Interviewer: The target is single-stranded DNA-binding protein from Actinomycetota.

Target sequence: MATRETSIPEPGPFDCNLGVLVGELSSDPRPLDLESGSVLLRYEVTVRDGDTTDTVPVVRFDPTASEASLRAGARVAVVGRVRRRFFSAGGATVSRTEVVADHVVSVRNRKRVARLLGSTLIRLEAAAG

Starting minibinder: SKDDAFDFIIFSERGNLDSLALAILKLKLLALIFLFEASGSKDKEKRKKGYKKLEKEFEEALKKYPDDEELKKIYKKFKEDYKKFMNQ

In silico complex, binder last:
């Protein structure tokens, strides 16, 4: 037990992969049935911040009925993780940056959004130690 | 526009965080939570009290990191969002 004196880890950087978006669906969600039998919903979430406008691809695996019922124009809060997906197109390797959503919630449900963001903050604080 | 009562607050975090990045992320989340909660409350004193509490947290962070442009930017946006909310 080489110096197992229960050293407390020093505070320092920690890994975090967190994506949080509040924005508008710029298109209807597009479902895709996977060969595994799972369902993938693709969203495009447009976020405007002053002079900039960003459209962020969001994917949701095995969505709930309420998530699947959202339509273009809906304002949503999204919590998930960011990933870079690689695939082949025309013989070349291509990548896409997207958010893999754990939740997609209409902002009309303000209490649910506040709870989602609150639980997200708690998880972030726990991960940071 | 006025029908979009709250501005978007977007962030994305990948990789390793340090103390400044963590503070920024926490403050962004707190600001967003406050705006969603305040939009559902008609109690002006509760909204003012919550705003003052969060304003203090931003100011404490700015004392620690007085030259950080991202922190200044998110504080400015928070104040603008609150002002728009209170003028509705």
């Amino acid at each position: 037990m080489a110096t197992r004196e229960t050293s407390i880890p020093e505070p320092g950087p920690f890994d975090c992969n967190l994506g949080v978006l509040v924005g508008e669906l710029s298109s209807d969600p597009r479902p895709l049935d996977l060969e595994s039998g799972s369902v993938l919903l693709r969203y495009e979430v447009t976020v405007r911040d002053g002079d900039t406008t960003d459209t962020v691809p969001v994917v949701r695996f095995d969505p709930t009925a309420s998530e699947a019922s959202l339509r273009a124009g809906a304002r949503v809060a999204v919590v998930g993780r960011v990933r870079r997906r690689f695939f082949s197109a025309g013989g070349a390797t291509v990548s896409r940056t997207e958010v893999v959503a754990d939740h997609v919630v209409s902002v009309r449900n303000r209490k649910r959004v506040a709870r989602l963001l609150g639980s997200t903050l708690i998880r972030l604080e726990a991960a940071a130690g | 526009s006025k029908d979009d009562a709250f501005d978007f607050i977007i962030f994305s975090e990948r990789g390793n965080l340090d103390s400044l990045a963590l503070a920024i992320l926490k403050l962004k989340l707190l600001a967003l939570i406050f705006l969603f909660e305040a939009s559902g409350s008609k109690d002006k004193e509760k909204r003012k009290k919550g705003y003052k509490k969060l304003e203090k947290e931003f100011e404490e962070a700015l004392k620690k990191y007085p030259d950080d442009e991202e922190l200044k930017k998110i504080y400015k946006k928070f104040k603008e969002d609150y002002k728009k909310f209170m003028n509705q």

Designer: None of these binders has been made or assayed, so every structure and binding outcome is a prediction.

Interviewer: What does replacing the binder's Leu22 with Val do?

Designer: Predicted affinity decreases. In the first helix, Leu22 rests against the target's Phe14, Leu124 and Ala128. Valine keeps only Ala128, so it is probably too short for this hydrophobic patch.

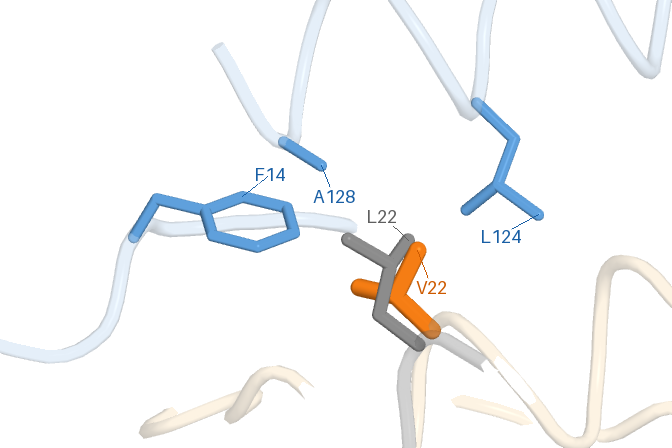
Binder Leu22 to Val beside target Phe14, Leu124 and Ala128, with the old side chain gray, the new orange and target residues blue. Throughout, dashed lines are the polar contacts of just the one model drawn; the text goes by what most predictions agree on, which may be fewer bonds.

Interviewer: And Asn16 to Phe with Leu25 to Met?

Designer: The calculation favors that pair, which becomes the parent for the next variant. Loop residue 16 still meets the target's Pro13, now with a ring that may suit proline better. Helical Met25 keeps target Leu18 but loses Leu124. I can't separate their contributions.

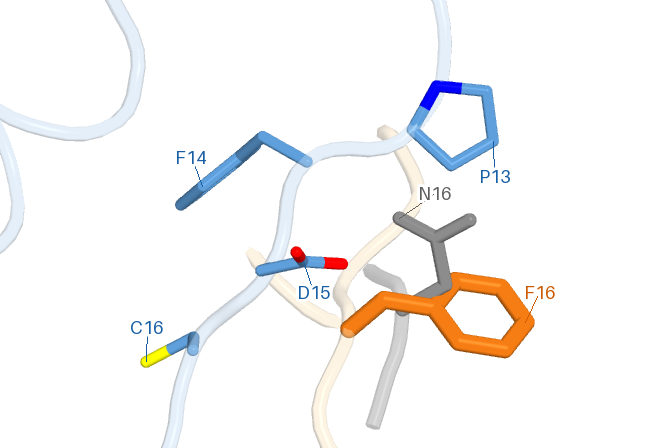
Asn16 to Phe, with target Pro13, Phe14, Asp15 and Cys16.

Interviewer: What about Ile10 to Val, Met25 to Phe and Lys26 to Glu?

Designer: Computed binding drops sharply, and no reliable complex emerges. In the parent, strand residue Ile10 pairs with target Val20, Met25 touches Leu18, and Lys26 forms a salt bridge with Glu125. Glutamate could turn that attraction into repulsion, though the other replacements may contribute.

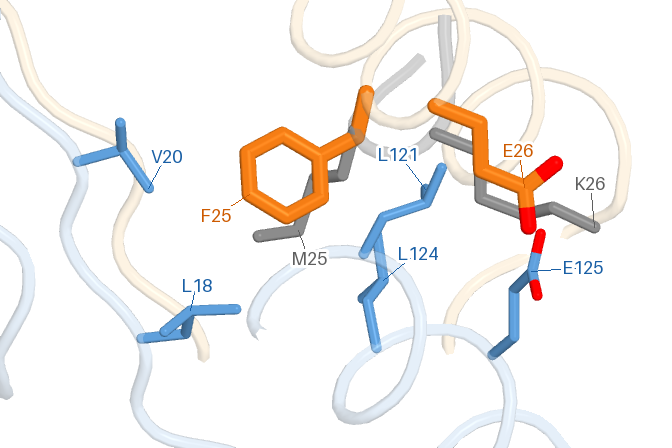
Lys26 to Glu and Met25 to Phe, with target Leu18, Val20, Leu121, Leu124 and Glu125.

Interviewer: How does Asp18 to Val fare?

Designer: It scores far below the parent, with no trustworthy placement. Asp18 only grazes the target's Pro13, so contacts don't explain this. Perhaps aspartate helps shape the binder's loop.

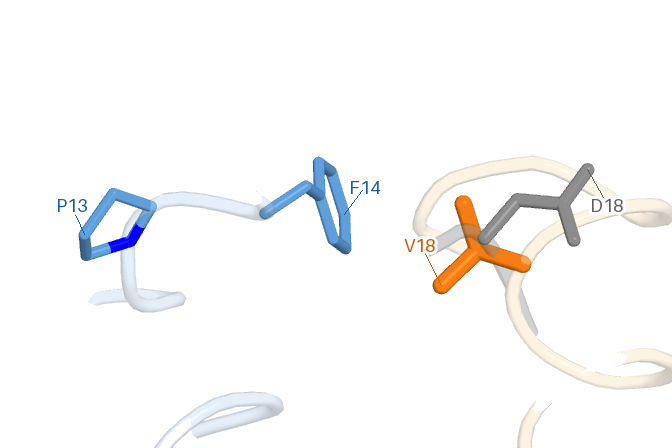
Asp18 to Val near target Pro13 and Phe14.

Interviewer: Take Phe6 to Met with Arg14 to Asn.

Designer: Predicted affinity is essentially unchanged, so the parent stays. Both are loop positions. Either residue at 6 merely brushes the target's Val22 and Arg75, and neither at 14 holds a lasting contact.

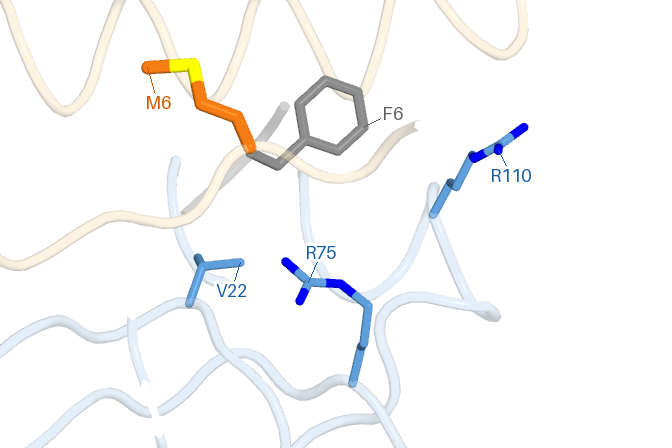
Phe6 to Met beside target Val22, Arg75 and Arg110.

Interviewer: What happens with Phe8 to Ile?

Designer: It is strongly disfavored by the calculation. Phe8, in the binder's strand, hydrogen-bonds backbone to backbone with target Val22. Isoleucine touches Leu21 instead, the binder shifts, and its Asp7 loses target Arg48 and Arg75. A branched side chain may fit this strand pairing poorly.

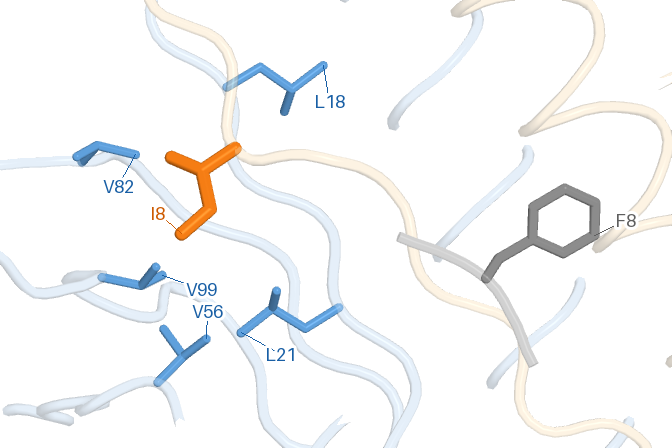
Phe8 to Ile, with the old binder overlaid on the new pose, near target Leu18, Leu21, Val56, Val82 and Val99.

Interviewer: And Asp3 to His, Asp7 to Pro and Leu32 to Tyr?

Designer: Predicted affinity falls steeply, leaving the binding mode uncertain. In the parent, Asp3's backbone bonds to target Arg75, while Asp7 pairs with Arg75's charge and Arg48's backbone. Proline offers neither of Asp7's interactions, and tyrosine might crowd the spot where Leu32 meets target Val22 and Leu117.

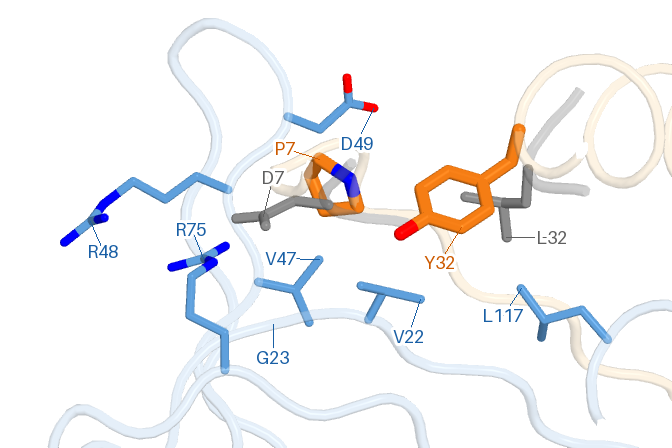
Asp7 to Pro and Leu32 to Tyr, with target Val22, Val47, Arg48, Arg75 and Leu117.

Interviewer: What of Phe16 to Tyr, Met25 to Arg and Leu29 to Lys?

Designer: That variant lands far below the parent and has no dependable pose. Phe16 lay against target Pro13, Met25 against Leu18, and Leu29 against Thr120 and Leu121. Two charges on the helix's nonpolar face are plausible causes, since burying charge is costly.

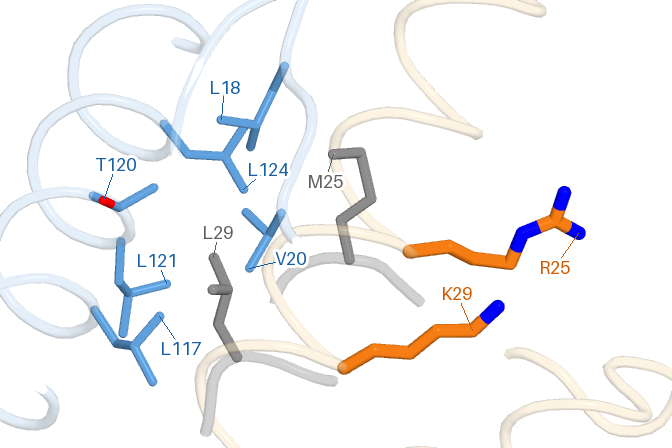
Leu29 to Lys and Met25 to Arg, overlaid on the earlier pose, with target Leu18, Val20, Leu117, Thr120, Leu121 and Leu124.

Interviewer: Consider Asp18 to Lys, Leu32 to Ile and Phe36 to Leu.

Designer: Computed binding goes far down, with no credible arrangement. The helix's Phe36 spanned target Val22, Val107, Val113 and Leu117, with Leu32 alongside. Reshaping both may spoil that cluster, but replacing Asp18 with valine was already damaging alone.

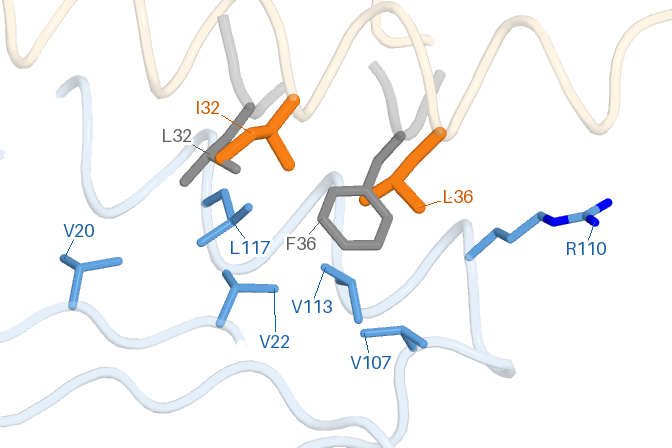
Phe36 to Leu and Leu32 to Ile, with target Val20, Val22, Val107, Arg110, Val113 and Leu117.

Interviewer: How about Glu37 to Leu?

Designer: The calculation heavily disfavors it. Glu37 hardly reaches target Ala114, whereas leucine leans on Arg110. Meanwhile binder Leu22, Leu29 and Leu32 lose Ala128, Thr120 and Val22, respectively. The new contact may cost the helix its fit elsewhere.

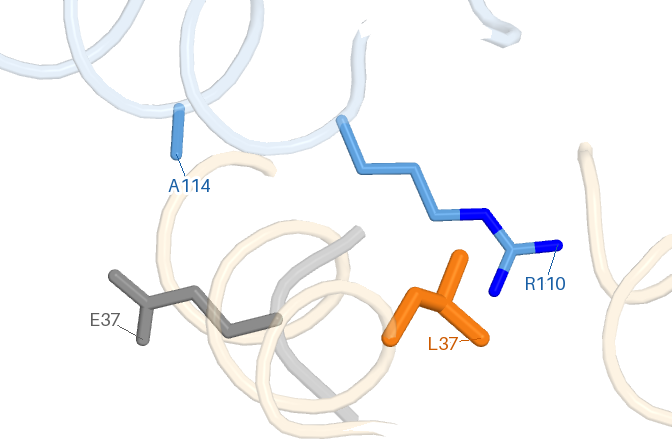
Glu37 to Leu beside target Arg110 and Ala114.

Interviewer: And Phe8 to Gly, Phe16 to Lys and Leu17 to Thr?

Designer: Predicted affinity increases, making this the new parent. Gly8 retains the backbone bond to target Val22, so that pairing needs no ring. Lys16 keeps Pro13 and adds Phe14 and a salt bridge to Asp15. Thr17 preserves the backbone bond to Phe14 but gives up Cys16, and binder Met25 trades Leu18 for Leu124. The salt bridge is an appealing explanation, but no variant isolates it.

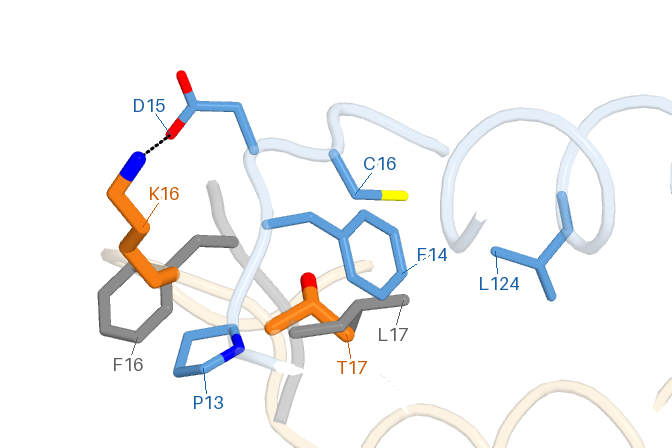
Leu17 to Thr and Phe16 to Lys, with target Pro13, Phe14, Asp15, Cys16 and Leu124.

Interviewer: What comes of Arg14 to Gln, Leu29 to Val and Leu30 to Ile?

Designer: Together they score well below the parent. Glutamine removes a positive charge near target Arg84, and Ile30 keeps Leu121. But Val29 exchanges Leu117 and Thr120 for Leu124, binder Lys26 loses its salt bridge, and Phe36 loses target Val22 and Leu117. Branching next to the backbone may unsettle the helix.

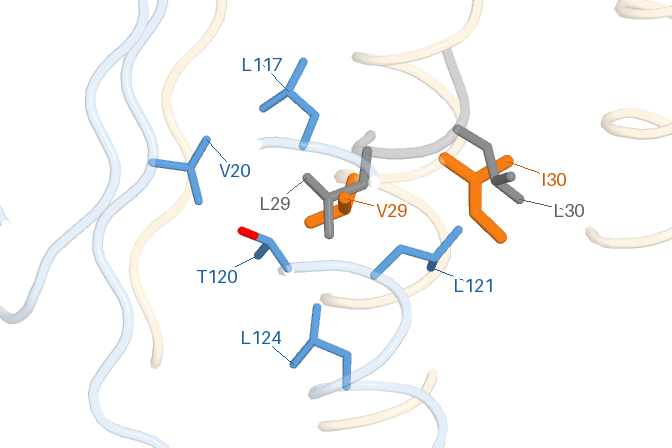
Leu29 to Val and Leu30 to Ile, with target Val20, Leu117, Thr120, Leu121 and Leu124.

Interviewer: What about Asp7 to Gln with Thr17 to Met?

Designer: Computed binding goes down. Gln7 still bonds to the backbone of target Arg48 but cannot form the salt bridge with Arg75. Met17 adds Cys16, while binder Met25 and Leu29 lose Leu124 and Leu117. The missing charge may matter, though either replacement could be responsible.

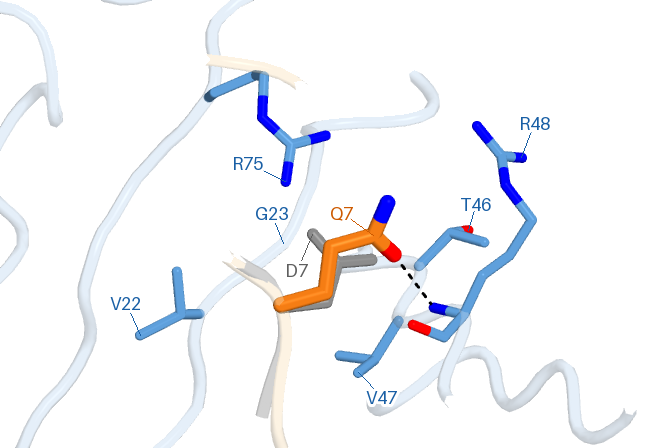
Asp7 to Gln, with target Val22, Val47, Arg48 and Arg75.

Interviewer: And Phe6 to Met by itself?

Designer: It scores level with the parent, which is retained. Both side chains only skim target Val22 and Arg75, suggesting a peripheral position.

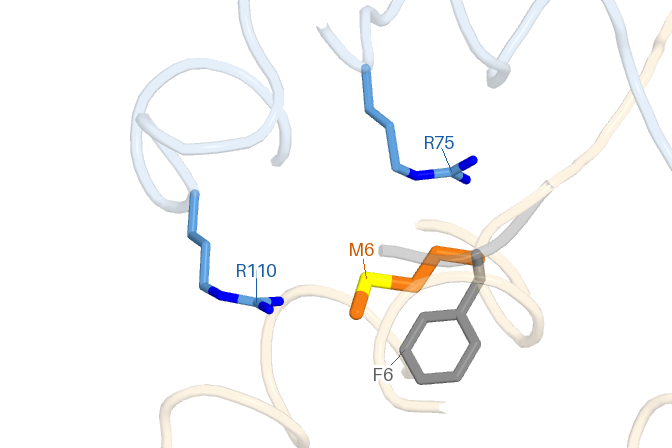
Phe6 to Met near target Arg75 and Arg110.

Interviewer: Take Leu32 to Asp with Phe36 to Leu.

Designer: Predicted affinity plunges, and the binder finds no convincing position. Aspartate puts a charge where Leu32 met target Val22, while leucine shrinks the side chain filling the neighboring hydrophobic patch. Both could hurt.

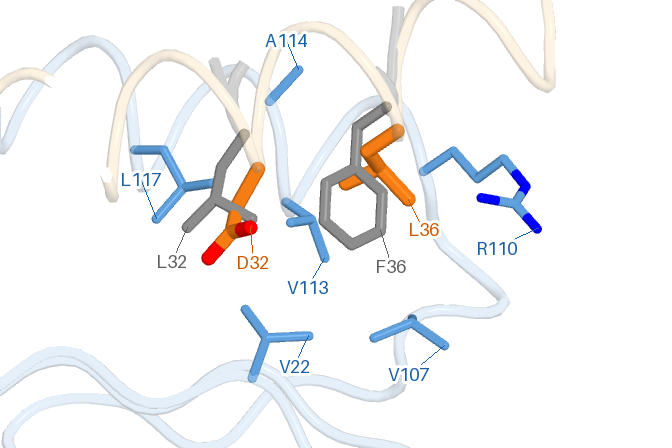
Phe36 to Leu and Leu32 to Asp, overlaid on the earlier pose, with target Val22, Val107, Arg110, Val113 and Leu117.

Interviewer: How do Ser12 to Ala and Phe36 to Ala compare?

Designer: The pair is disfavored by the calculation. Ser12's hydroxyl bonds to the backbones of target Cys16 and Leu18, whereas alanine keeps only the backbone pairing with Leu18. Ala36 largely vacates its patch. Since this variant still docks, losing the ring probably doesn't alone explain the collapses with Leu36.

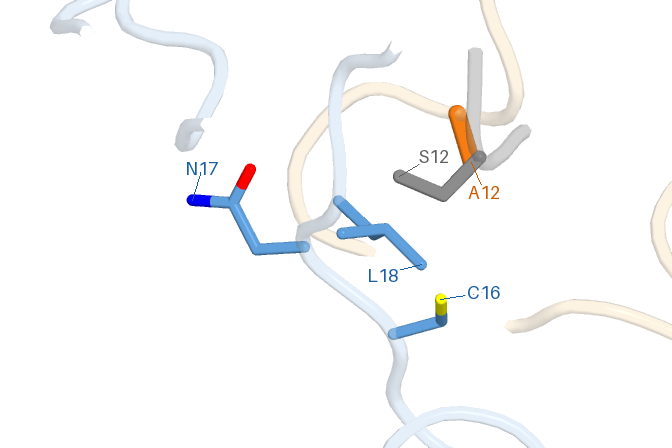
Ser12 to Ala, with target Cys16, Asn17 and Leu18.

Interviewer: And Asp4 to Met with Ile33 to Ser?

Designer: Computed binding barely moves, and the parent stands. Met4 just reaches target Arg75, where aspartate had no stable partner. Ser33 keeps Leu117, loses Leu121 and hydrogen-bonds to Ala114's backbone. That bond may offset the lost packing, including some by binder Leu32 and Phe36.

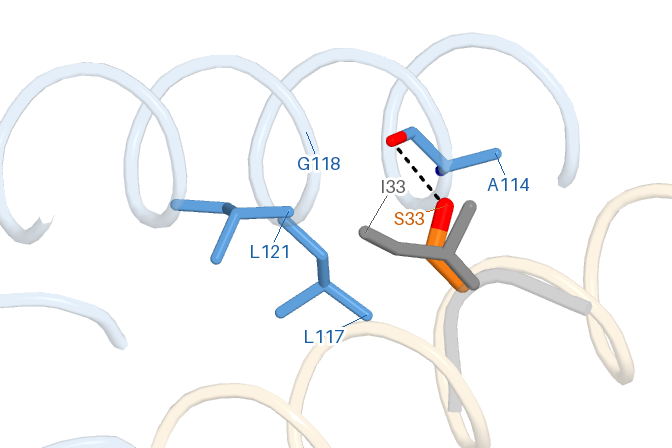
Ile33 to Ser, with target Ala114, Leu117, Gly118 and Leu121.

Interviewer: What does Gly40 to Met do?

Designer: It scores above the parent and is kept. Gly40, in the first helix, made no persistent contact. Methionine lies against target Arg110 and Lys111, probably using the nonpolar stems of their side chains.

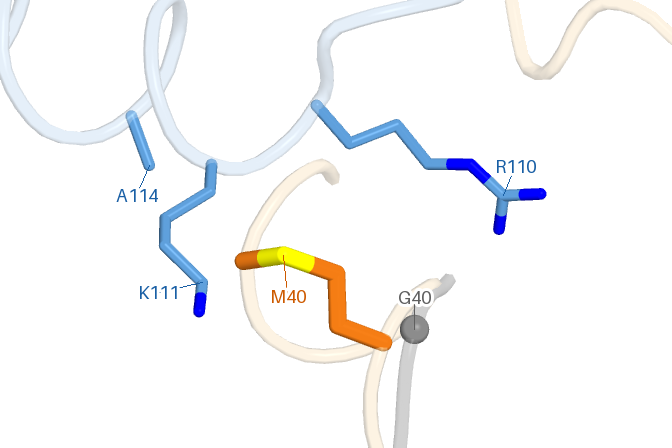
Gly40 to Met, with target Arg110, Lys111 and Ala114.

Interviewer: Which design is best overall?

Designer: That one, carrying Gly8, Lys16, Thr17, Met25 and Met40. Its predicted affinity is far above the starting binder's, and its interface is confidently modelled.

Final sequence: SKDDAFDGIIFSERGKTDSLALAIMKLKLLALIFLFEASMSKDKEKRKKGYKKLEKEFEEALKKYPDDEELKKIYKKFKEDYKKFMNQ

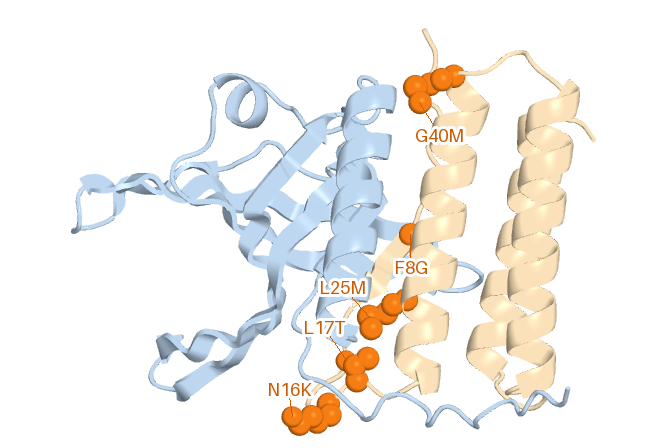
The final complex, target pale blue and binder pale orange, with side chains that differ from the start as orange spheres.

Interviewer: So what does this target want?

Designer: The predictions favor a strand and loop that follow the target's backbone, with binder Gly8, Ile10, Ser12 and Thr17 bonding to Val22, Val20, Leu18 and Phe14. Binder Phe11 covers a nonpolar patch including Leu21, Val56 and Val82.

They also favor a hydrophobic helix face: binder Leu22 reaching target Phe14 and Leu124, Leu29 on Leu117 and Leu121, Leu32 and aromatic Phe36 over Val22, and Met40 along Arg110 and Lys111. Around it, binder Asp7, Lys16 and Lys26 complement target Arg75, Asp15 and Glu125, though none of these charges is examined alone.

The calculations argue against valine at binder position 22 or 18, isoleucine at 8 and leucine at 37. Less certainly, they discourage charges at 25, 29 or 32 and smaller side chains at 36. Positions 4, 6 and 33 appear more forgiving.